A minibinder for the Pseudomonas rhamnolipid biosynthesis 3-oxoacyl-[acyl-carrier-protein] reductase

The surface our binder covers is a spread of loops and helices, where exposed backbone, a tryptophan and a methionine lie among charged side chains. It belongs to our target, the rhamnolipid biosynthesis 3-oxoacyl-[acyl-carrier-protein] reductase of Pseudomonas.

Here is the target: MHPYFSLQGRTALVTGGTRGIGKMIAKAFVEAGARVYICARDPDACQQVAEELAAFGECRGLAANLANEEGVQQLAATLGQQLDSLDLLVNNAGTTWGAPLESYPAKGWEKVMQLNVTSVFSCIQQLLPLLRRAGSAAHPARIINIGSVAGISSFGEQAYAYGPSKAALHQMSRILARELVSQHINVNVIAPGRFPSKMTQHIGNDEQALAEDVALIPMKRWGREEEMAALAISLASTAGAYMTGNIIPLDGGFSL

And here is the starting binder, 91 residues long: GYVVEEPLEFLIQPGDDVEERLEEIAEGVLEFFEEEGVDVDLTLDDVVEKLRKAYDEAIERRELYGKEKEVSYFIIEDDDGNENNVRLTVR

Structure prediction before any mutation:
Amino acid sequence: MHPYFSLQGRTALVTGGTRGIGKMIAKAFVEAGARVYICARDPDACQQVAEELAAFGECRGLAANLANEEGVQQLAATLGQQLDSLDLLVNNAGTTWGAPLESYPAKGWEKVMQLNVTSVFSCIQQLLPLLRRAGSAAHPARIINIGSVAGISSFGEQAYAYGPSKAALHQMSRILARELVSQHINVNVIAPGRFPSKMTQHIGNDEQALAEDVALIPMKRWGREEEMAALAISLASTAGAYMTGNIIPLDGGFSL
Amino acid sequence: GYVVEEPLEFLIQPGDDVEERLEEIAEGVLEFFEEEGVDVDLTLDDVVEKLRKAYDEAIERRELYGKEKEVSYFIIEDDDGNENNVRLTVR
Repeated sequence: MHPYFSLQGRTALVTGGTRGIGKMIAKAFVEAGARVYICARDPDACQQVAEELAAFGECRGLAANLANEEGVQQLAATLGQQLDSLDLLVNNAGTTWGAPLESYPAKGWEKVMQLNVTSVFSCIQQLLPLLRRAGSAAHPARIINIGSVAGISSFGEQAYAYGPSKAALHQMSRILARELVSQHINVNVIAPGRFPSKMTQHIGNDEQALAEDVALIPMKRWGREEEMAALAISLASTAGAYMTGNIIPLDGGFSL
Repeated sequence: GYVVEEPLEFLIQPGDDVEERLEEIAEGVLEFFEEEGVDVDLTLDDVVEKLRKAYDEAIERRELYGKEKEVSYFIIEDDDGNENNVRLTVR
């Protein structure tokens, strides 16, 4: 791998790293030479995925419930005991809640905002000592927040809290990027559109359903795992060292 | 259990045998949770009932608002108390 894109010698944490986009990024970072920690709530999933990714390099799993302050504190404490520094933080853990407008519950708002916004801030806050120790003018530490096209576009069929939570995450990321740049920590957002996953397989495997789903995407297709991998590696490596405060759609033009 | 950012998604199209399709989707929902190791205390019939309710709600809104498709969600709670979103799109 060209030196500009290598993550050799870097240590990363990927939250929500056991499936979907988080797993794609965790795998990409392992293959690029990073030592990767993945976390998710389910300890068995963490162990299983970490063992799977260990075939490509160094990967360990940590069970963590990031839906509350105590879970974030425990994760940070565990990592502080195992690591001197943290080069890369990917905040991918998130949730949604769907319901009709007339009956959309306050609980849905509370859960979505807590995990997608407040817990991301708390995770950055609690890991800041480790990020500061890794960051330097030559090689800044990297925070990559996984946003969404739902935070940019007005599409959000019955997921009324999700879009606003991702818009809030996008703006919070810009604020933190401005503040943390003097501490040699870059903050960027990947805002994905549609990607294949186990959650979407019944749409992706149906030719007519897929054609309808991509009809509003200018490129007329979903994103590919290697496209997510390449962008995440670019932001994390030398290639991304001069990038901070960016909200980067990876959506085939959906959010235009 | 785990927290799921994306809902588990399915589609019912014009011309589908709705009864057969609801049963197929319910099987897919239970298969997904089994493959993920997520324990749910629901039978196939329980999931079909949730899907039928979601389908009826989507049809009612589609007819009321004159749309070509509607979306309806329902939630399956696992044994750990996590809410898992299932998203049904009806054309």

Every structure and binding effect we discuss is computed, and none is measured in a laboratory. We build each mutant on the current lead, the best design so far, and judge it against that lead.

We begin with Tyr73Trp, in the binder's second strand, where tyrosine rests against the target's Gly98 and Gln158. The predicted effect on affinity is beneficial, and this becomes the current lead. Tryptophan also reaches the target's Thr96, Trp97 and Ala159, and hydrogen bonds to the Glu157 backbone. Its larger ring probably fills the space between these loops better.

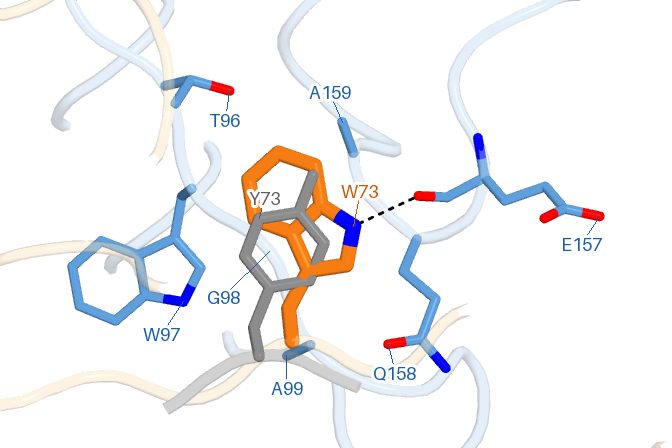
Tyr73Trp, with the old side chain gray, the new one orange, and target residues 96 to 99 and 157 to 159 blue. In every panel, a dashed line is a polar contact in that particular model; the text counts only contacts that most of the models share.

Leu11Phe changes a first-strand leucine that touches the target's Ala209. The swap appears to impair predicted binding severely, so leucine stays. No reliable pose emerges, and we can only suspect that a rigid ring fits poorly here.

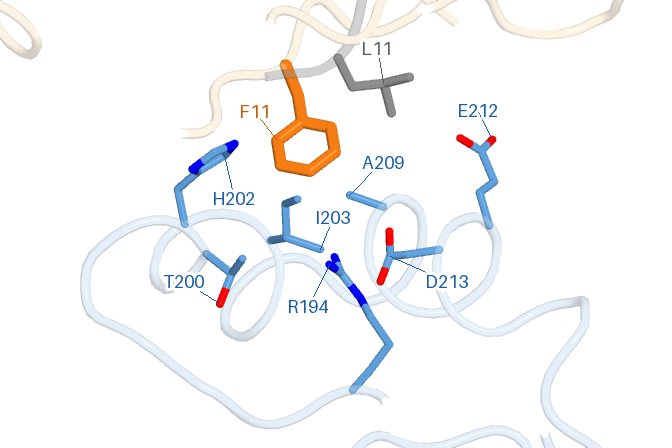
Leu11Phe among target residues including Ile203, Ala209, Glu212 and Asp213.

Glu83Leu + Asn85Asp alters the third strand. The glutamate meets the target's Trp97 and forms salt bridges with Lys107 and Lys111, while the asparagine hydrogen bonds to the target backbone at Thr96 and Gly98. Should the binder carry both swaps, its affinity is expected to fall sharply, so we drop them. This mutant cannot be placed with confidence. Lost charge pairing or a lost hydrogen bond donor could each be responsible.

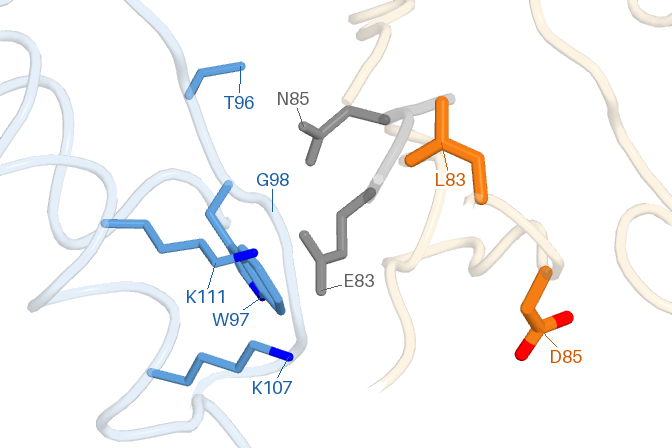
Glu83Leu + Asn85Asp laid onto the earlier design's pose, beside target Thr96, Trp97, Gly98, Lys107 and Lys111.

In Gly1Arg + Asn82Tyr, both positions face the target's Arg41, which the terminal glycine grazes and the third-strand asparagine holds by a hydrogen bond. Modelled binding drops, and the lead stands. Tyrosine lies against Arg41 without that bond, and the new arginine makes only glancing contact. The missing bond or repulsion between arginines may be the cost.

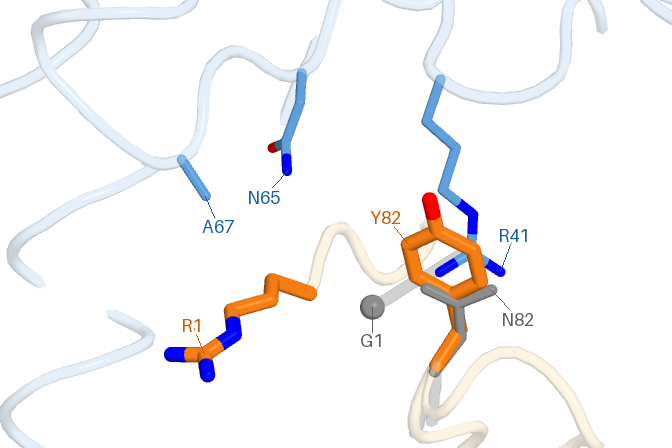
Gly1Arg + Asn82Tyr near target Arg41, Asn65 and Ala67, with the old binder laid onto the new pose.

Phe10Gln replaces a first-strand ring lying against the target's His202. The predicted effect is strongly detrimental, so we keep phenylalanine. Glutamine hardly reaches the histidine, and binder Glu5 loses a backbone hydrogen bond to target Gly94. New salt bridges elsewhere do not compensate, suggesting that the ring helps seat this stretch of the binder.

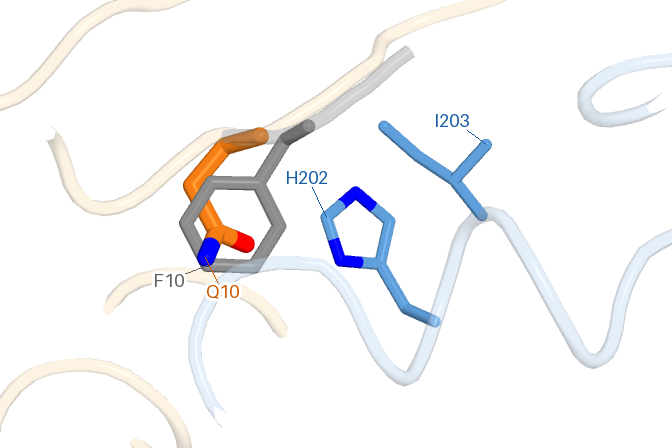
Phe10Gln beside target His202 and Ile203.

Gly28Leu sits in the first helix, where glycine only brushes that same His202. The swap appears to improve computed binding, and we carry it forward. Leucine now presses against the histidine, plausibly filling a gap that glycine leaves open.

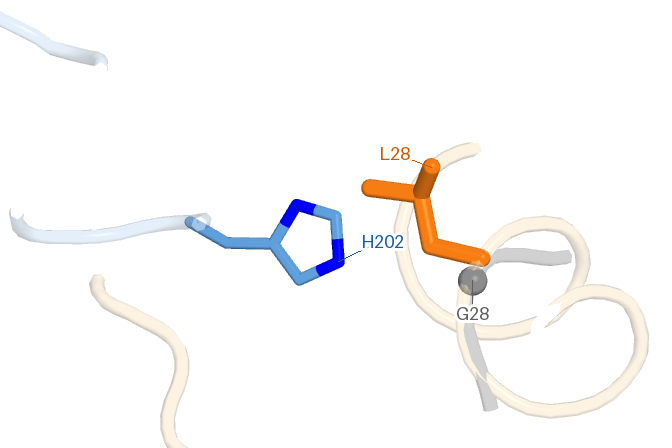
Gly28Leu beside target His202.

Asn85Gln lengthens the third-strand amide that bonds to the backbone of target Thr96 and Gly98. Should the binder carry it, predicted affinity holds about steady, and the lead is unchanged. Glutamine keeps both bonds while leaning on the target's Trp97 instead of Thr96, so either amide seems to serve.

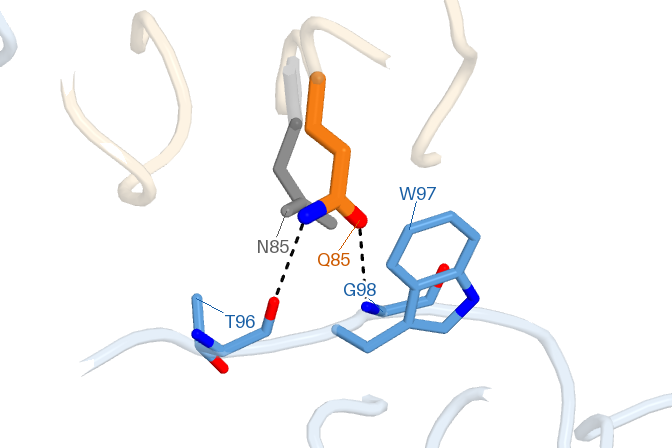
Asn85Gln with target Thr96, Trp97 and Gly98.

Now consider Lys69Arg + Ser72Ala + Asn85Gln + Arg87Lys. The loop lysine has no steady contact, and the asparagine makes those same backbone bonds. In the strands, the serine skims target Gln158 and the arginine skims Glu157. Predicted binding rises, and all four swaps enter the current lead. Binder Arg69 and Lys87 both form salt bridges with Glu157, Ala72 remains marginal, and Gln85 touches target Trp97 and bonds to Gly98. The charge pairing is a plausible cause, though this mutant does not isolate it.

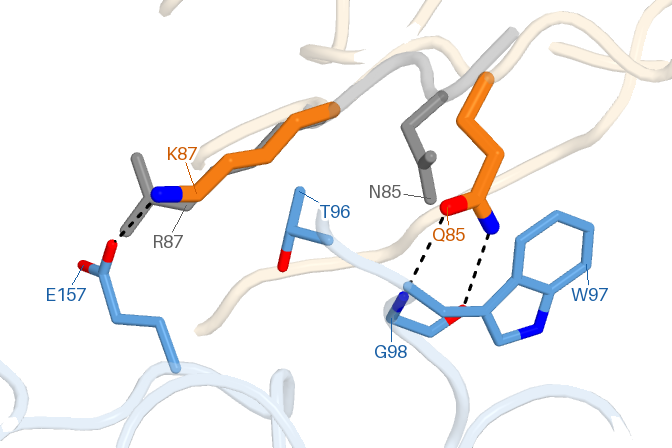
Asn85Gln and Arg87Lys with target Thr96, Trp97, Gly98 and Glu157.

Leu11Tyr + Gln13Leu + Trp73Tyr + Gln85Asn spans two patches. The leucine touches target Ala209 and Glu212, and the loop residue Gln13 touches Glu212 and bonds to the Gln208 backbone. Binder Trp73 and Gln85 cover the target's Thr96 to Gly98. The expected effect is detrimental, and we keep none of it. The pose shifts, with Tyr11 bonding to target Arg194 and Leu13 moving toward target His202, while Tyr73 lacks tryptophan's contact with Thr96. We cannot blame any one swap.

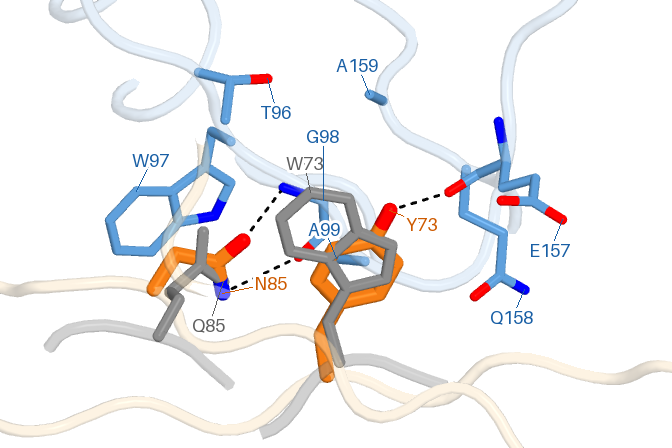
Trp73Tyr and Gln85Asn with target residues 96 to 99 and 157 to 159.

Glu34Lys reverses a first-helix charge that has no steady partner on the target. It appears to have essentially no effect on predicted binding, and we leave it out. Lysine finds no partner either, which probably explains the indifference.

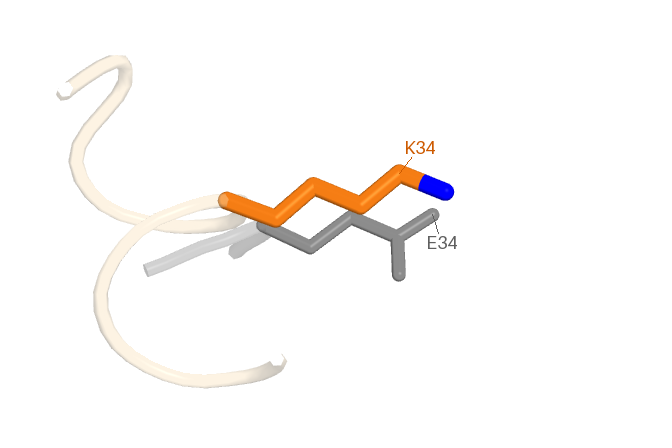
Glu34Lys, with no target residue close enough to draw.

Val47Leu + Tyr65Ala + Trp73Tyr + Gln85Asn combines two second-helix swaps with the two reversions over target Thr96 to Gly98. The valine has no steady contact, and the tyrosine just reaches target Glu102. With these swaps, affinity is expected to fall, so the lead stays. Neither new helix residue engages the target, and positions 73 and 85 lose their bonds to its backbone. Since the amides at 85 perform alike in isolation, suspicion falls on losing tryptophan, although the helix swaps may contribute.

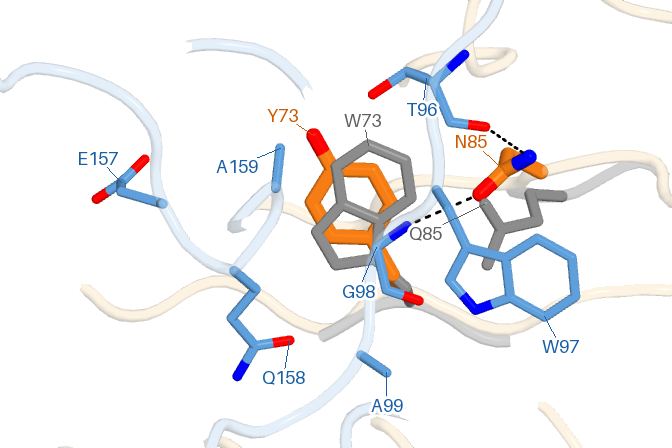
Trp73Tyr and Gln85Asn beside target residues including Thr96, Trp97, Gly98 and Glu157.

Glu6Tyr + Glu36Asp changes a loop glutamate that grazes target Ser197 and Met199, and a first-helix glutamate paired with target Arg19 and Lys198. Computed binding stays roughly level, and neither swap is kept. Tyrosine settles against the target's Gly94 to Thr96 and Tyr162, while the shorter aspartate retains only Arg19. A gain and a loss may be cancelling.

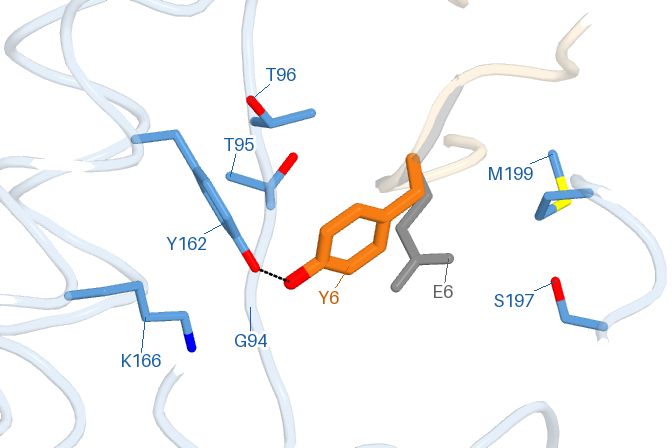
Glu6Tyr among target residues including Gly94, Thr95, Thr96 and Tyr162.

Val71Ser replaces a second-strand valine nestled against target Glu157 and Gln158. The predicted effect is detrimental, so valine remains. Serine makes a backbone hydrogen bond to Gln158 but gives up the packing. It seems that even these polar target residues offer a surface for a nonpolar neighbor.

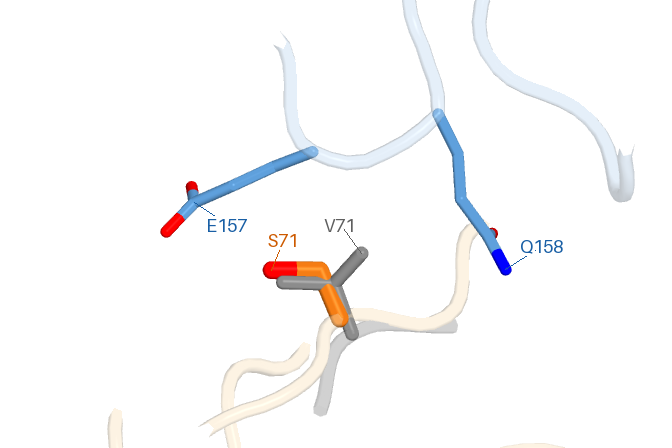
Val71Ser beside target Glu157 and Gln158.

Gln13Leu + Ile75Val changes the glutamine bonded to the target's Gln208 backbone and a second-strand isoleucine resting on target Trp97. The pair appears to improve modelled binding and joins the current lead. Leucine lies against target Gln208 and Glu212 without the hydrogen bond, and valine still meets Trp97. These contacts do not explain the gain or tell us which swap supplies it.

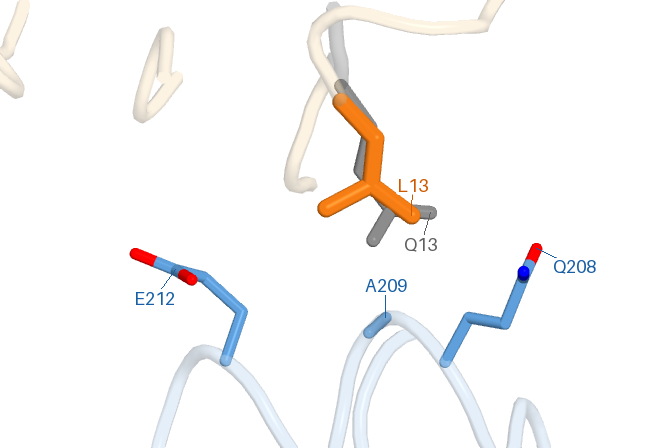
Gln13Leu with target Gln208, Ala209 and Glu212.

In Val3Pro + Leu11Arg + Leu51Val + Glu63Lys, the loop valine brushes target Arg41, binder Leu11 touches target Glu212, and the other two, in the second helix, have no steady contact. Should the binder carry all four, predicted affinity rises, and we adopt them. Proline sits against Arg41, while Arg11 runs along the target's Ile203, Ala209 and Glu212 to form a salt bridge with Asp213. The helix positions stay unengaged. A flexible chain with a positive tip plausibly suits this acidic patch, but we cannot credit arginine alone.

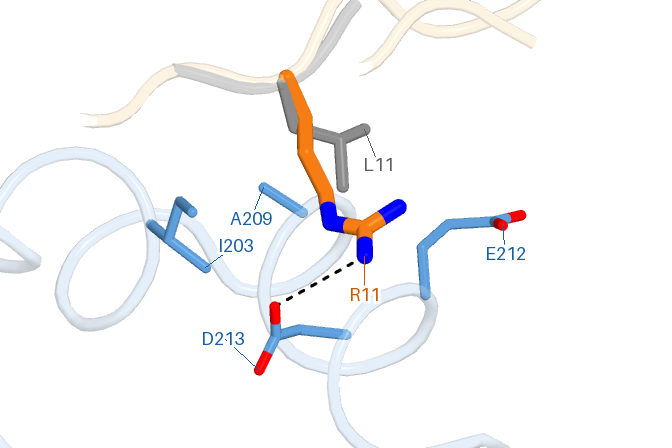
Leu11Arg with target Ile203, Ala209, Glu212 and Asp213.

Leu64Arg changes a second-helix leucine with no lasting target contact. Predicted binding stays about level, and the lead is retained. Arginine makes no steady contact either, presumably because it lies too far from the target.

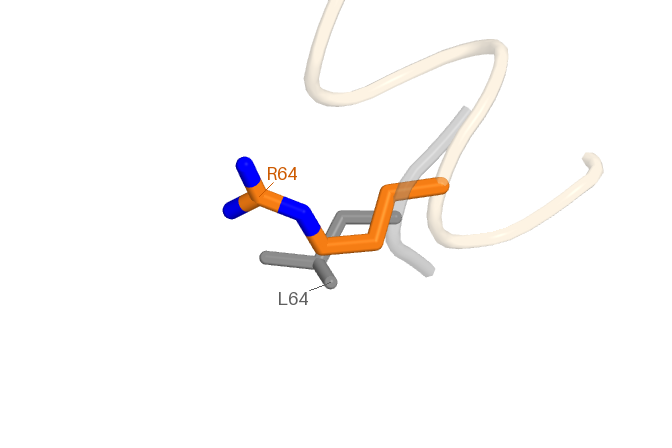
Leu64Arg, with no target residue near enough to show.

The best design overall is therefore the lead that takes in Val3Pro + Leu11Arg + Leu51Val + Glu63Lys. It also carries Gln13Leu, Gly28Leu, Lys69Arg, Ser72Ala, Tyr73Trp, Ile75Val, Asn85Gln and Arg87Lys. It is predicted to bind far better than the start, with a confidently modelled interface.

Here is its sequence: GYPVEEPLEFRILPGDDVEERLEEIAELVLEFFEEEGVDVDLTLDDVVEKVRKAYDEAIERRKLYGKEREVAWFVIEDDDGNENQVKLTVR

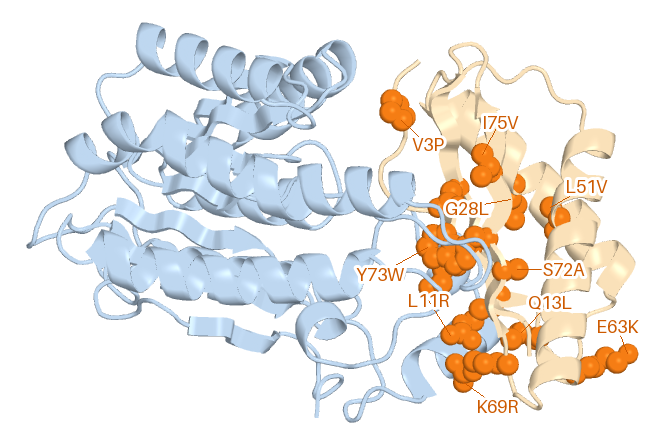
The whole final complex, with the target pale blue, the binder pale orange, and side chains that differ from the start as orange spheres.

So what does this target want? The predictions most clearly favor close packing in two places, both supported by single swaps. Binder Trp73 and Val71 supply a large ring and a small nonpolar group at the target loops around Gly98 and Glu157. Binder Phe10 and Leu28 supply a ring and an aliphatic chain against target His202. At binder position 85, either amide can bond to the target backbone.

With less certainty, since the evidence comes from combined swaps, the predictions favor complementary charges: binder Arg11 at target Asp213, Lys87 at target Glu157, and Glu83 at target Lys107. The same caution applies to the binder's nonpolar Pro3, Leu13 and Val75.

They disfavor glutamine at binder position 10, serine at 71, phenylalanine and perhaps tyrosine at 11, leucine at 83 together with aspartate at 85, and arginine at 1 together with tyrosine at 82. Adding positive charge away from the interface, at 34 or 64, is expected to bring little.